# Designing an antibody against a Caloramator DUF3892 protein

The target is a DUF3892 domain-containing protein from Caloramator. Its binding site spans a helix end, strands and loops, mixing hydrophobic side chains, exposed backbone and positive charges.

Target sequence: MLKIVKVLRDNEGKIISYELNSGEIVSQSEAAQMVKEGKIKGAILGVDEYGHPAIHSVLGSNRFDDVENLPEV

The binder is an antibody Fv with a heavy chain (HC) and a light chain (LC), each numbered sequentially.

Starting design: VH: QVQLQESGPGLVAPSQSLSITCTVSGFSLTDFGVNWVRQPPGKGLEWLGMIDWDGNTYYNSALKSRLSISKDNSKSQVFLKMNSLHTDDTARYYCARDLNYALDYWGQGTTLTVSS VL: DIVLTQSPASLSASVGETVTITCRASGNLGFAVAWYQQKQGKSPQLLVYSIYFLADGVPSRFSGSGSGTQYSLKINSLQPEDFGSYYCQHGDRTSLTFGGGTKLEIK

Structure prediction before any mutation:
């Protein structure tokens, strides 16, 4: 199953893409569609600070390379 | 065309057990979880539990001692078992697909009546 | 365990009116907040997921909002097909809970 392992940000800290555990890098719109289709696990749709669709971990964070990427028990 | 359909016994005596089957089509049980929800006549929705894509199960804490959820991925079936039935368990029982903690497709439901 | 309290429990309104249904949580929620419509005799249908996003085929007169412990469903310009019961719902990794419901009736 696909999971987000890293977010890629621009110089202003805005997320521009995601890296999956497959190694694939997908745009924010591609990742959002994959979440809608249930292809990415451990993620939900939400909004960013500008009110645009954004992807969050199940715990509400968009820092997938930190706490959200720890194995669940 | 995602579909879920519940099948159950209809009428059961108190103290016996309920078994309901949810047959799904249009998606794989290895890709999506399935939730069970009931609705007593004229009342609201009550979550019973779920089985996730990976086979983990979670239950409503108030009912956990009486519930068991399992599945057969190859048959596209999810099973709900409830023991020690009371008349208060009379309700319409639904299965619904889990998409990221929302229930995006529901079955038509099957009515269970618990009566002497 | 999170408890969801919906208000009002019932509401009468006319076609063309705008109504708001609220859902108050016993603790802070994340984005996993959804709204369902149930017409009499039918199964519930997903209207809104992740607080804001309309399910496929849901008219734009529906909108969701909220943060923290308070969430709302707004229905602009009510249509005859909008009458029925509405439920809010929250889910997390291990559990899912519904609000008590709001019955919306024709005035």
């Amino acid at each position: 199953m696909l999971k987000i392992v890293k977010v890629l940000r621009d110089n202003e800290g805005k997320i521009i893409s995601y890296e999956l555990n497959s190694g694939e890098i997908v745009s924010q719109s591609e990742a959002a569609q994959m979440v809608k289709e249930g292809k990415i696990k451990g993620a939900i749709l939400g909004v960013d600070e500008y009110g645009h669709p954004a992807i969050h971990s199940v715990l509400g964070s968009n820092r997938f390379d930190d706490v959200e990427n720890l194995p669940e028990v | 065309q995602v579909q879920l359909q519940e099948s159950g016994p209809g009428l059961v005596a108190p103290s016996q057990s309920l078994s309901i089957t949810c047959t799904v089509s249009g998606f794989s049980l290895t890709d999506f979880g399935v939730n069970w929800v009931r609705q007593p006549p004229g009342k609201g929705l009550e979550w019973l539990g779920m089985i996730d894509w990976d086979g983990n199960t979670y239950y409503n804490s108030a009912l956990k001692s009486r519930l068991s959820i399992s599945k057969d991925n190859s048959k596209s079936q999810v099973f709900l078992k409830m023991n020690s039935l009371h008349t208060d368990d009379t309700a319409r029982y639904y299965c619904a697909r889990d998409l990221n903690y929302a229930l995006d497709y529901w079955g038509q439901g099957t009515t269970l009546t618990v009566s002497s | 365990d999170i408890v969801l309290t919906q208000s009002p429990a019932s509401l009468s309104a006319s076609v063309g009116e705008t109504v708001t249904i609220t859902c108050r949580a016993s603790g802070n929620l994340g984005f996993a907040v959804a709204w369902y419509q149930q017409k009499q005799g039918k199964s519930p249908q997903l209207l809104v997921y992740s607080i804001y996003f309309l399910a496929d085929g849901v008219p734009s007169r529906f909108s969701g909002s909220g943060s923290g412990t308070q969430y709302s469903l707004k229905i602009n310009s009510l249509q005859p097909e909008d009458f029925g019961s509405y439920y809010c719902q929250h889910g997390d990794r291990t559990s899912l809970t519904f609000g008590g419901g709001t019955k919306l009736e024709i005035k």

All structures and effects on binding described here are computer predictions, not measurements. Each step alters the current lead, the best design so far, and is compared with it.

## Step 1: HC Y101I

Problem: What happens when HC Y101I replaces a CDR-H3 tyrosine with isoleucine?

Solution: Predicted affinity increases, and this variant becomes the current lead. Both residues rest against target V58, so the contacts alone do not explain the gain. A compact aliphatic side chain may fit this hydrophobic spot better.

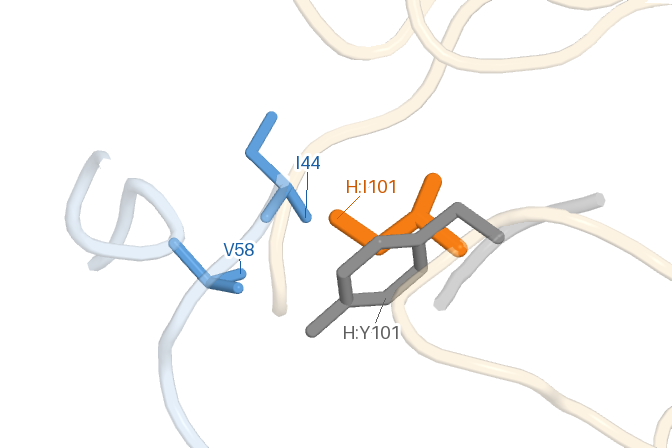
HC Y101I beside target I44 and V58, with the old side chain gray, the new one orange and target residues blue. Dashes in these pictures mark polar contacts in a single prediction; the text counts only contacts that most of the models share.

## Step 2: LC S50T

Problem: How does the extra methyl group of LC S50T play out in CDR-L2?

Solution: It is expected to hurt, so serine stays. Serine hydrogen-bonds to the backbone of target L45, whereas threonine touches L45 without forming that bond. Branching may turn the hydroxyl away from its partner.

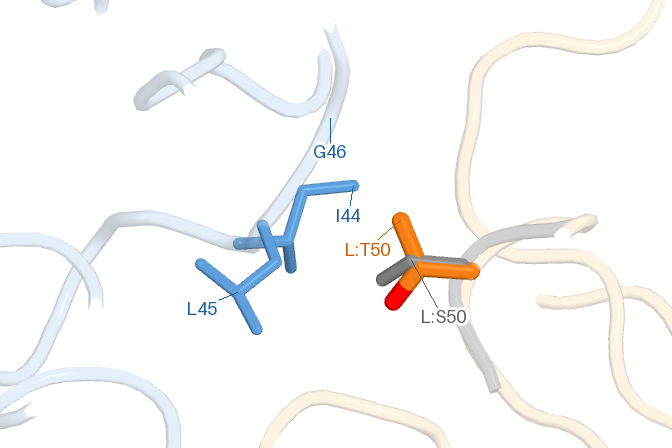
LC S50T with target I44, L45 and G46.

## Step 3: HC I101L

Problem: Does moving a side-chain branch in CDR-H3, through HC I101L, matter?

Solution: The change is predicted to be tolerated but brings no gain, and isoleucine remains. Leucine also meets target V58, although HC L99 loses contact with target K36. Either aliphatic shape seems to serve.

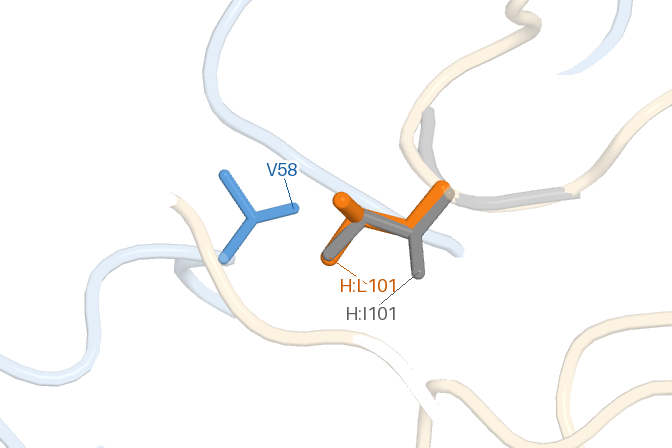
HC I101L next to target V58.

## Step 4: LC F31N

Problem: What follows when LC F31N trades a CDR-L1 ring for a small amide?

Solution: Predicted affinity decreases sharply, and the change is dropped. Phenylalanine lies across target G46, V47 and H56; with asparagine, the antibody cannot be placed reliably. Glycine leaves the strand's surface open, which probably suits a broad, flat ring.

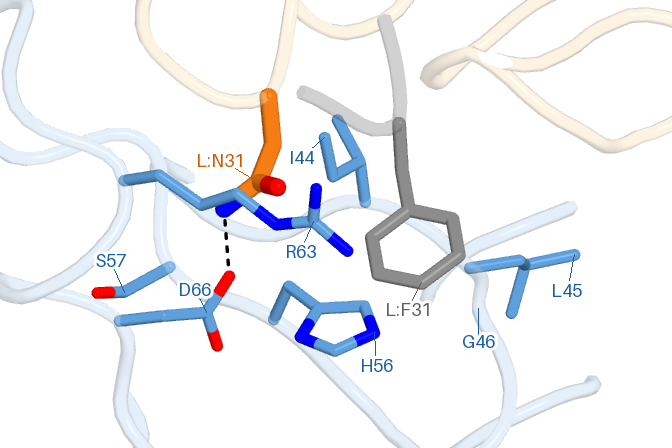
LC F31N amid target residues including I44, G46 and H56.

## Step 5: HC W53S

Problem: What is the effect of HC W53S, which shrinks a CDR-H2 tryptophan to serine?

Solution: It is predicted to be severely damaging, so tryptophan is kept. The indole leans on target M1 and K41, whose long side chains offer nonpolar surface. Serine, presumably too short, makes no lasting contact with the target.

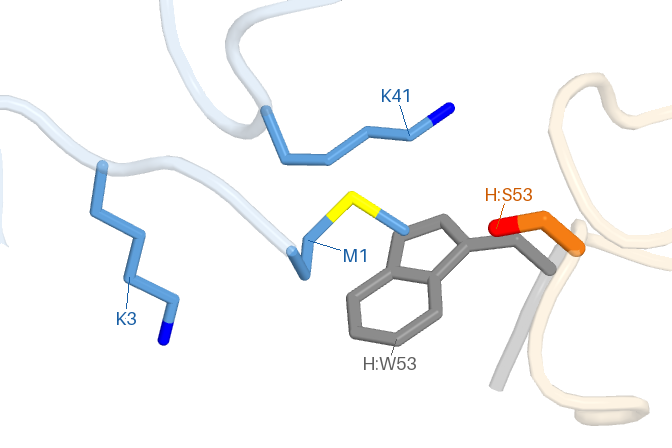
HC W53S near target M1, K3 and K41.

## Step 6: HC N100G

Problem: How does the design respond when HC N100G removes a CDR-H3 side chain?

Solution: Predicted affinity decreases, and the current lead stands. Asparagine hydrogen-bonds to the backbone of target A43, while glycine only grazes target I44 and V58. The antibody also shifts, with HC T30 replacing HC D31 in bonding to target K41. Asparagine may help hold the loop in register.

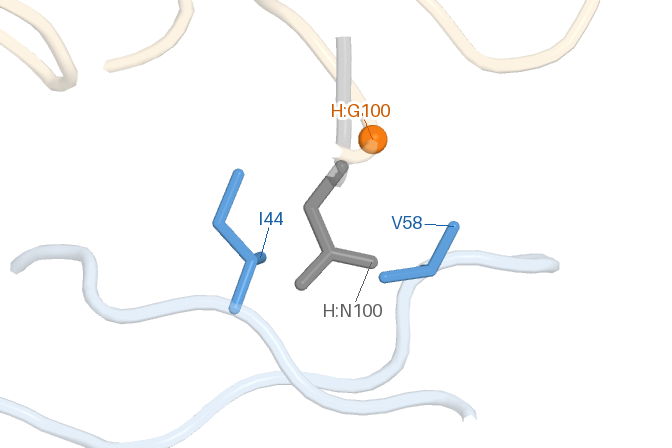
HC N100G near target I44 and V58, with the old binder overlaid on the new pose.

## Step 7: LC G91F

Problem: What comes of LC G91F, which puts a phenylalanine in place of a CDR-L3 glycine?

Solution: The change is predicted to be advantageous and joins the current lead. Glycine has no stable target contact, but the ring reaches target V58, R63 and F64, probably filling vacant hydrophobic space. Meanwhile, HC I101 switches from target V58 to I44, and HC N100 gives up its bond to target A43.

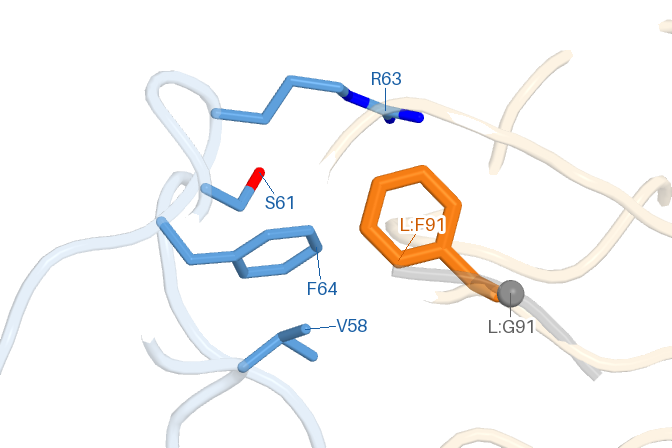
LC G91F with target V58, S61, R63 and F64.

## Step 8: LC F53L

Problem: How does leucine compare with phenylalanine in CDR-L2, in LC F53L?

Solution: It is expected to hurt badly and is discarded. The ring spans target L45, G46, V47 and P53, of which leucine retains only V47. Polar contacts on the HC also rearrange. Hydrophobicity alone appears insufficient here without the ring's breadth.

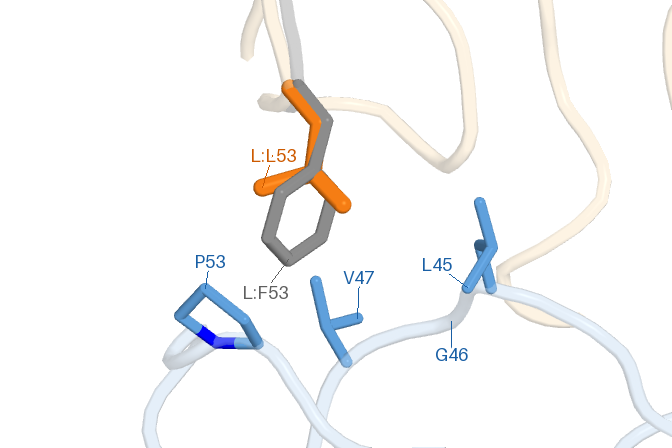
LC F53L against target L45, G46, V47 and P53, with the old binder superimposed on the new pose.

## Step 9: LC F91L

Problem: What does the same exchange do in CDR-L3, as LC F91L?

Solution: Predicted affinity is essentially unchanged, so phenylalanine stays. Leucine keeps target F64 but loses target V58 and R63. New contacts may compensate, including hydrogen bonds from HC Y58 to target N62 and from the HC N100 backbone to target R63.

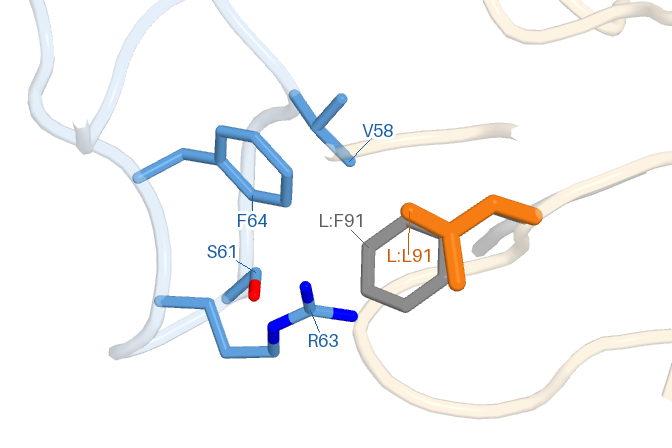
LC F91L beside target V58, S61, R63 and F64.

## Step 10: LC F91M

Problem: How does a flexible methionine fare at this position, in LC F91M?

Solution: It is predicted to be tolerated, without displacing the current lead. Methionine preserves the ring's contacts with target R63 and F64, though not V58. The position seems to accept sizeable nonpolar side chains of different shapes.

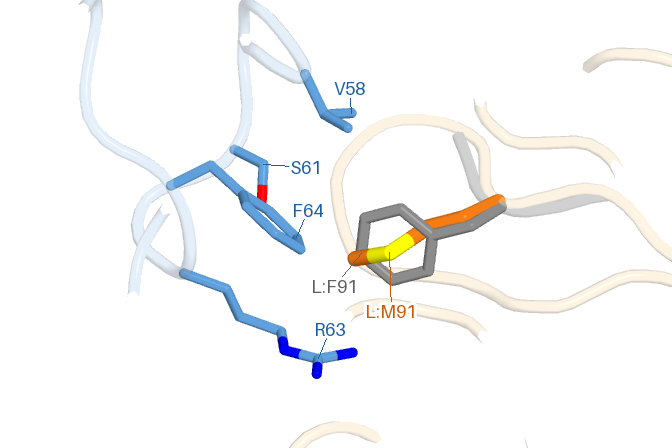
LC F91M near target V58, S61, R63 and F64.

## Step 11: LC R93S

Problem: What happens when LC R93S takes a positive charge out of CDR-L3?

Solution: Predicted affinity holds about level, and arginine is retained. Arginine touches target G60 and bonds through its own backbone to target S61; serine simply rests against S61. A new salt bridge between LC D56 and target K36 may offset the losses.

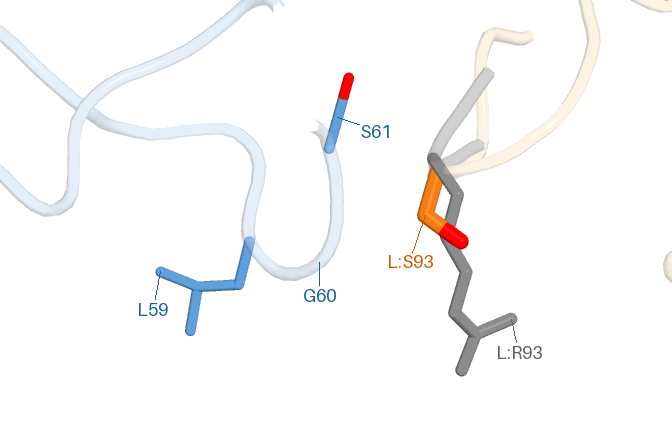
LC R93S alongside target L59, G60 and S61.

## Step 12: LC F91Y

Problem: What does a hydroxyl on the CDR-L3 ring do in LC F91Y?

Solution: Predicted affinity decreases steeply, and tyrosine is rejected. It gains a hydrogen bond to target S61 but forfeits phenylalanine's packing against target V58, R63 and F64. Accommodating the hydroxyl probably draws the ring off that surface, at a cost the bond cannot repay.

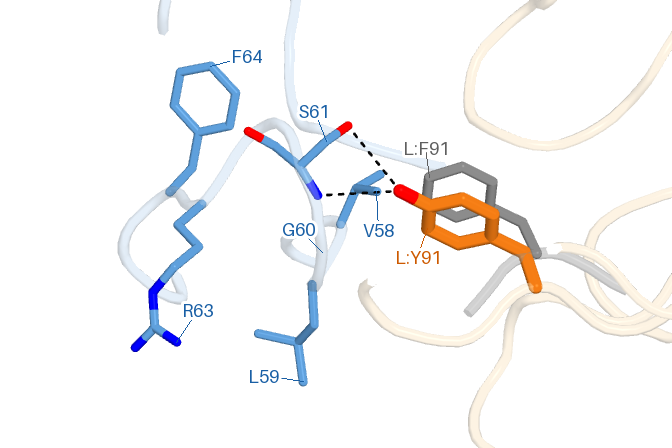
LC F91Y among target residues including V58, S61, R63 and F64.

## Step 13: LC and HC as in the current lead, with HC L99A

Problem: What results from shortening a CDR-H3 leucine through HC L99A?

Solution: The change is predicted to be highly damaging, so leucine remains. It sits against target K36, and the alanine variant yields no dependable binding arrangement. Since that contact disappears harmlessly in step 3, leucine may matter more for supporting the loop's shape.

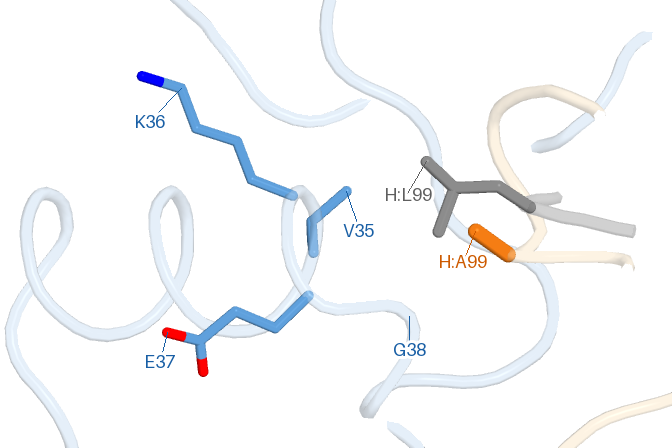
HC L99A by target V35, K36, E37 and G38.

## Step 14: HC W53N

Problem: How does an amide perform in place of the CDR-H2 indole, in HC W53N?

Solution: It is expected to hurt greatly and is not adopted. Tryptophan covers target M1 and K41, whereas asparagine leaves the antibody's placement uncertain. Together with step 5, this suggests that small polar residues cannot replace the indole's surface.

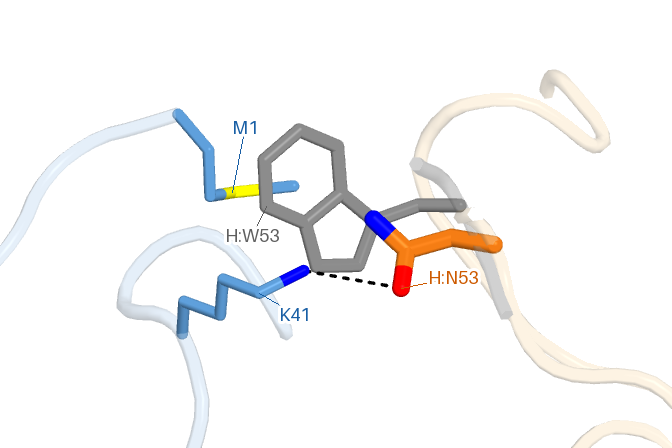
HC W53N with target M1 and K41.

## Step 15: HC N56G/D98E

Problem: What is the joint effect of HC N56G/D98E, removing a CDR-H2 side chain and lengthening a CDR-H3 acid?

Solution: The pair is expected to help, and both enter the current lead. HC position 56 has no consistent target contact before or after, and either acid at HC 98 forms a salt bridge with target R63. HC N100 gains hydrogen bonds to the backbone of target K36 and L45, suggesting that the loop settles differently. Neither change can be credited alone.

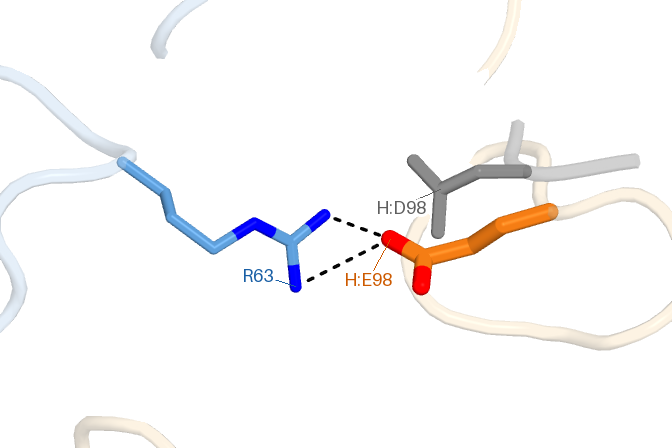
HC D98E beside target R63.

## Step 16: HC D31H

Problem: Does exchanging a CDR-H1 acid for histidine, in HC D31H, make a difference?

Solution: Predicted affinity stays much the same, and aspartate is kept. Histidine adds contact with target M1, while the hydrogen bond to target K41 persists. That bond uses the binder's backbone, which may explain the tolerance.

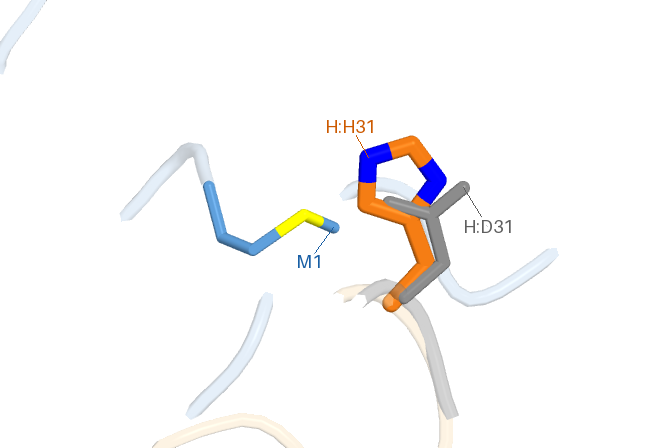
HC D31H next to target M1.

## Step 17: HC E98W

Problem: What happens when HC E98W swaps the CDR-H3 glutamate for tryptophan?

Solution: Predicted affinity decreases by a wide margin, so glutamate stays. Its salt bridge with target R63 vanishes, and tryptophan finds no stable partner on the target. HC M50 and D52 also lose R63, suggesting that the bulky, uncharged ring disrupts the arginine's whole surroundings.

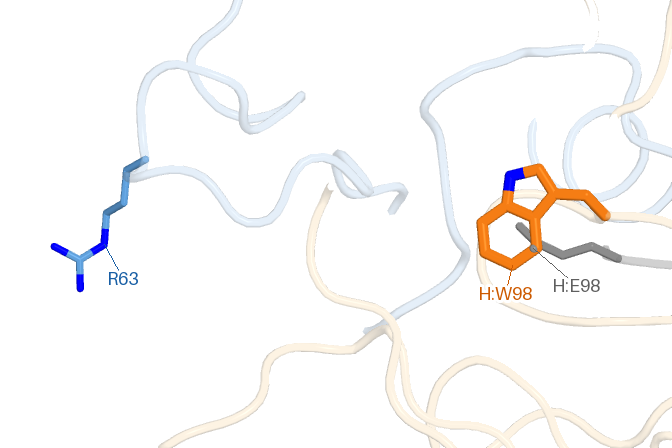
HC E98W with target R63.

## Step 18: HC D31E/LC F91R

Problem: How does HC D31E/LC F91R fare, with a longer acid in CDR-H1 and an arginine in CDR-L3?

Solution: The combination is predicted to be strongly damaging, and neither change is kept. HC E31 preserves the backbone bond to target K41 and adds contact with target M1. LC R91 abandons the ring's packing on target V58, S61 and F64 and brings positive charge near target R63. Repulsion and lost packing are plausible causes, though neither change is tested alone.

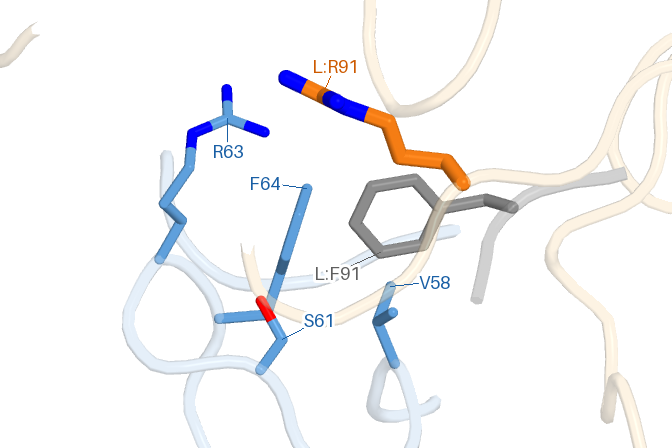
LC F91R near target V58, S61, R63 and F64.

## What this target wants from a binder

The best design carries HC N56G/D98E/Y101I and LC G91F. Its predicted affinity is far above that of the start, and its interface is modelled with confidence.

Final design: VH: QVQLQESGPGLVAPSQSLSITCTVSGFSLTDFGVNWVRQPPGKGLEWLGMIDWDGGTYYNSALKSRLSISKDNSKSQVFLKMNSLHTDDTARYYCARELNIALDYWGQGTTLTVSS VL: DIVLTQSPASLSASVGETVTITCRASGNLGFAVAWYQQKQGKSPQLLVYSIYFLADGVPSRFSGSGSGTQYSLKINSLQPEDFGSYYCQHFDRTSLTFGGGTKLEIK

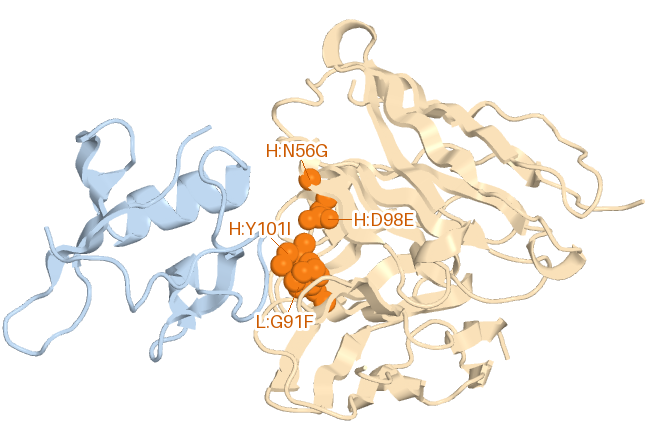
The final complex, with the target pale blue, the binder pale orange and side chains that differ from the start as orange spheres.

The predictions favor broad aromatic rings at LC 31 and LC 53, covering the target strand around G46 and V47, and tryptophan at HC 53 against target M1 and K41. Near target I44, V58 and F64, they favor nonpolar side chains with more freedom of shape: isoleucine or leucine at HC 101, and phenylalanine, leucine or methionine at LC 91.

The favored polar contacts are specific. LC S50 and HC N100 hydrogen-bond to exposed target backbone, while acids at HC 52 and HC 98 pair with target R63, flanked by HC M50 and Y58. HC 31 and LC 93 appear more forgiving.

The predictions argue against shrinking the rings at LC 31, LC 53 and HC 53, trimming HC L99 or N100, branching LC S50, or replacing the HC 98 acid with a bulky ring. They also disfavor tyrosine, and probably positive charge, at LC 91, where a nonpolar side chain against target F64 serves best.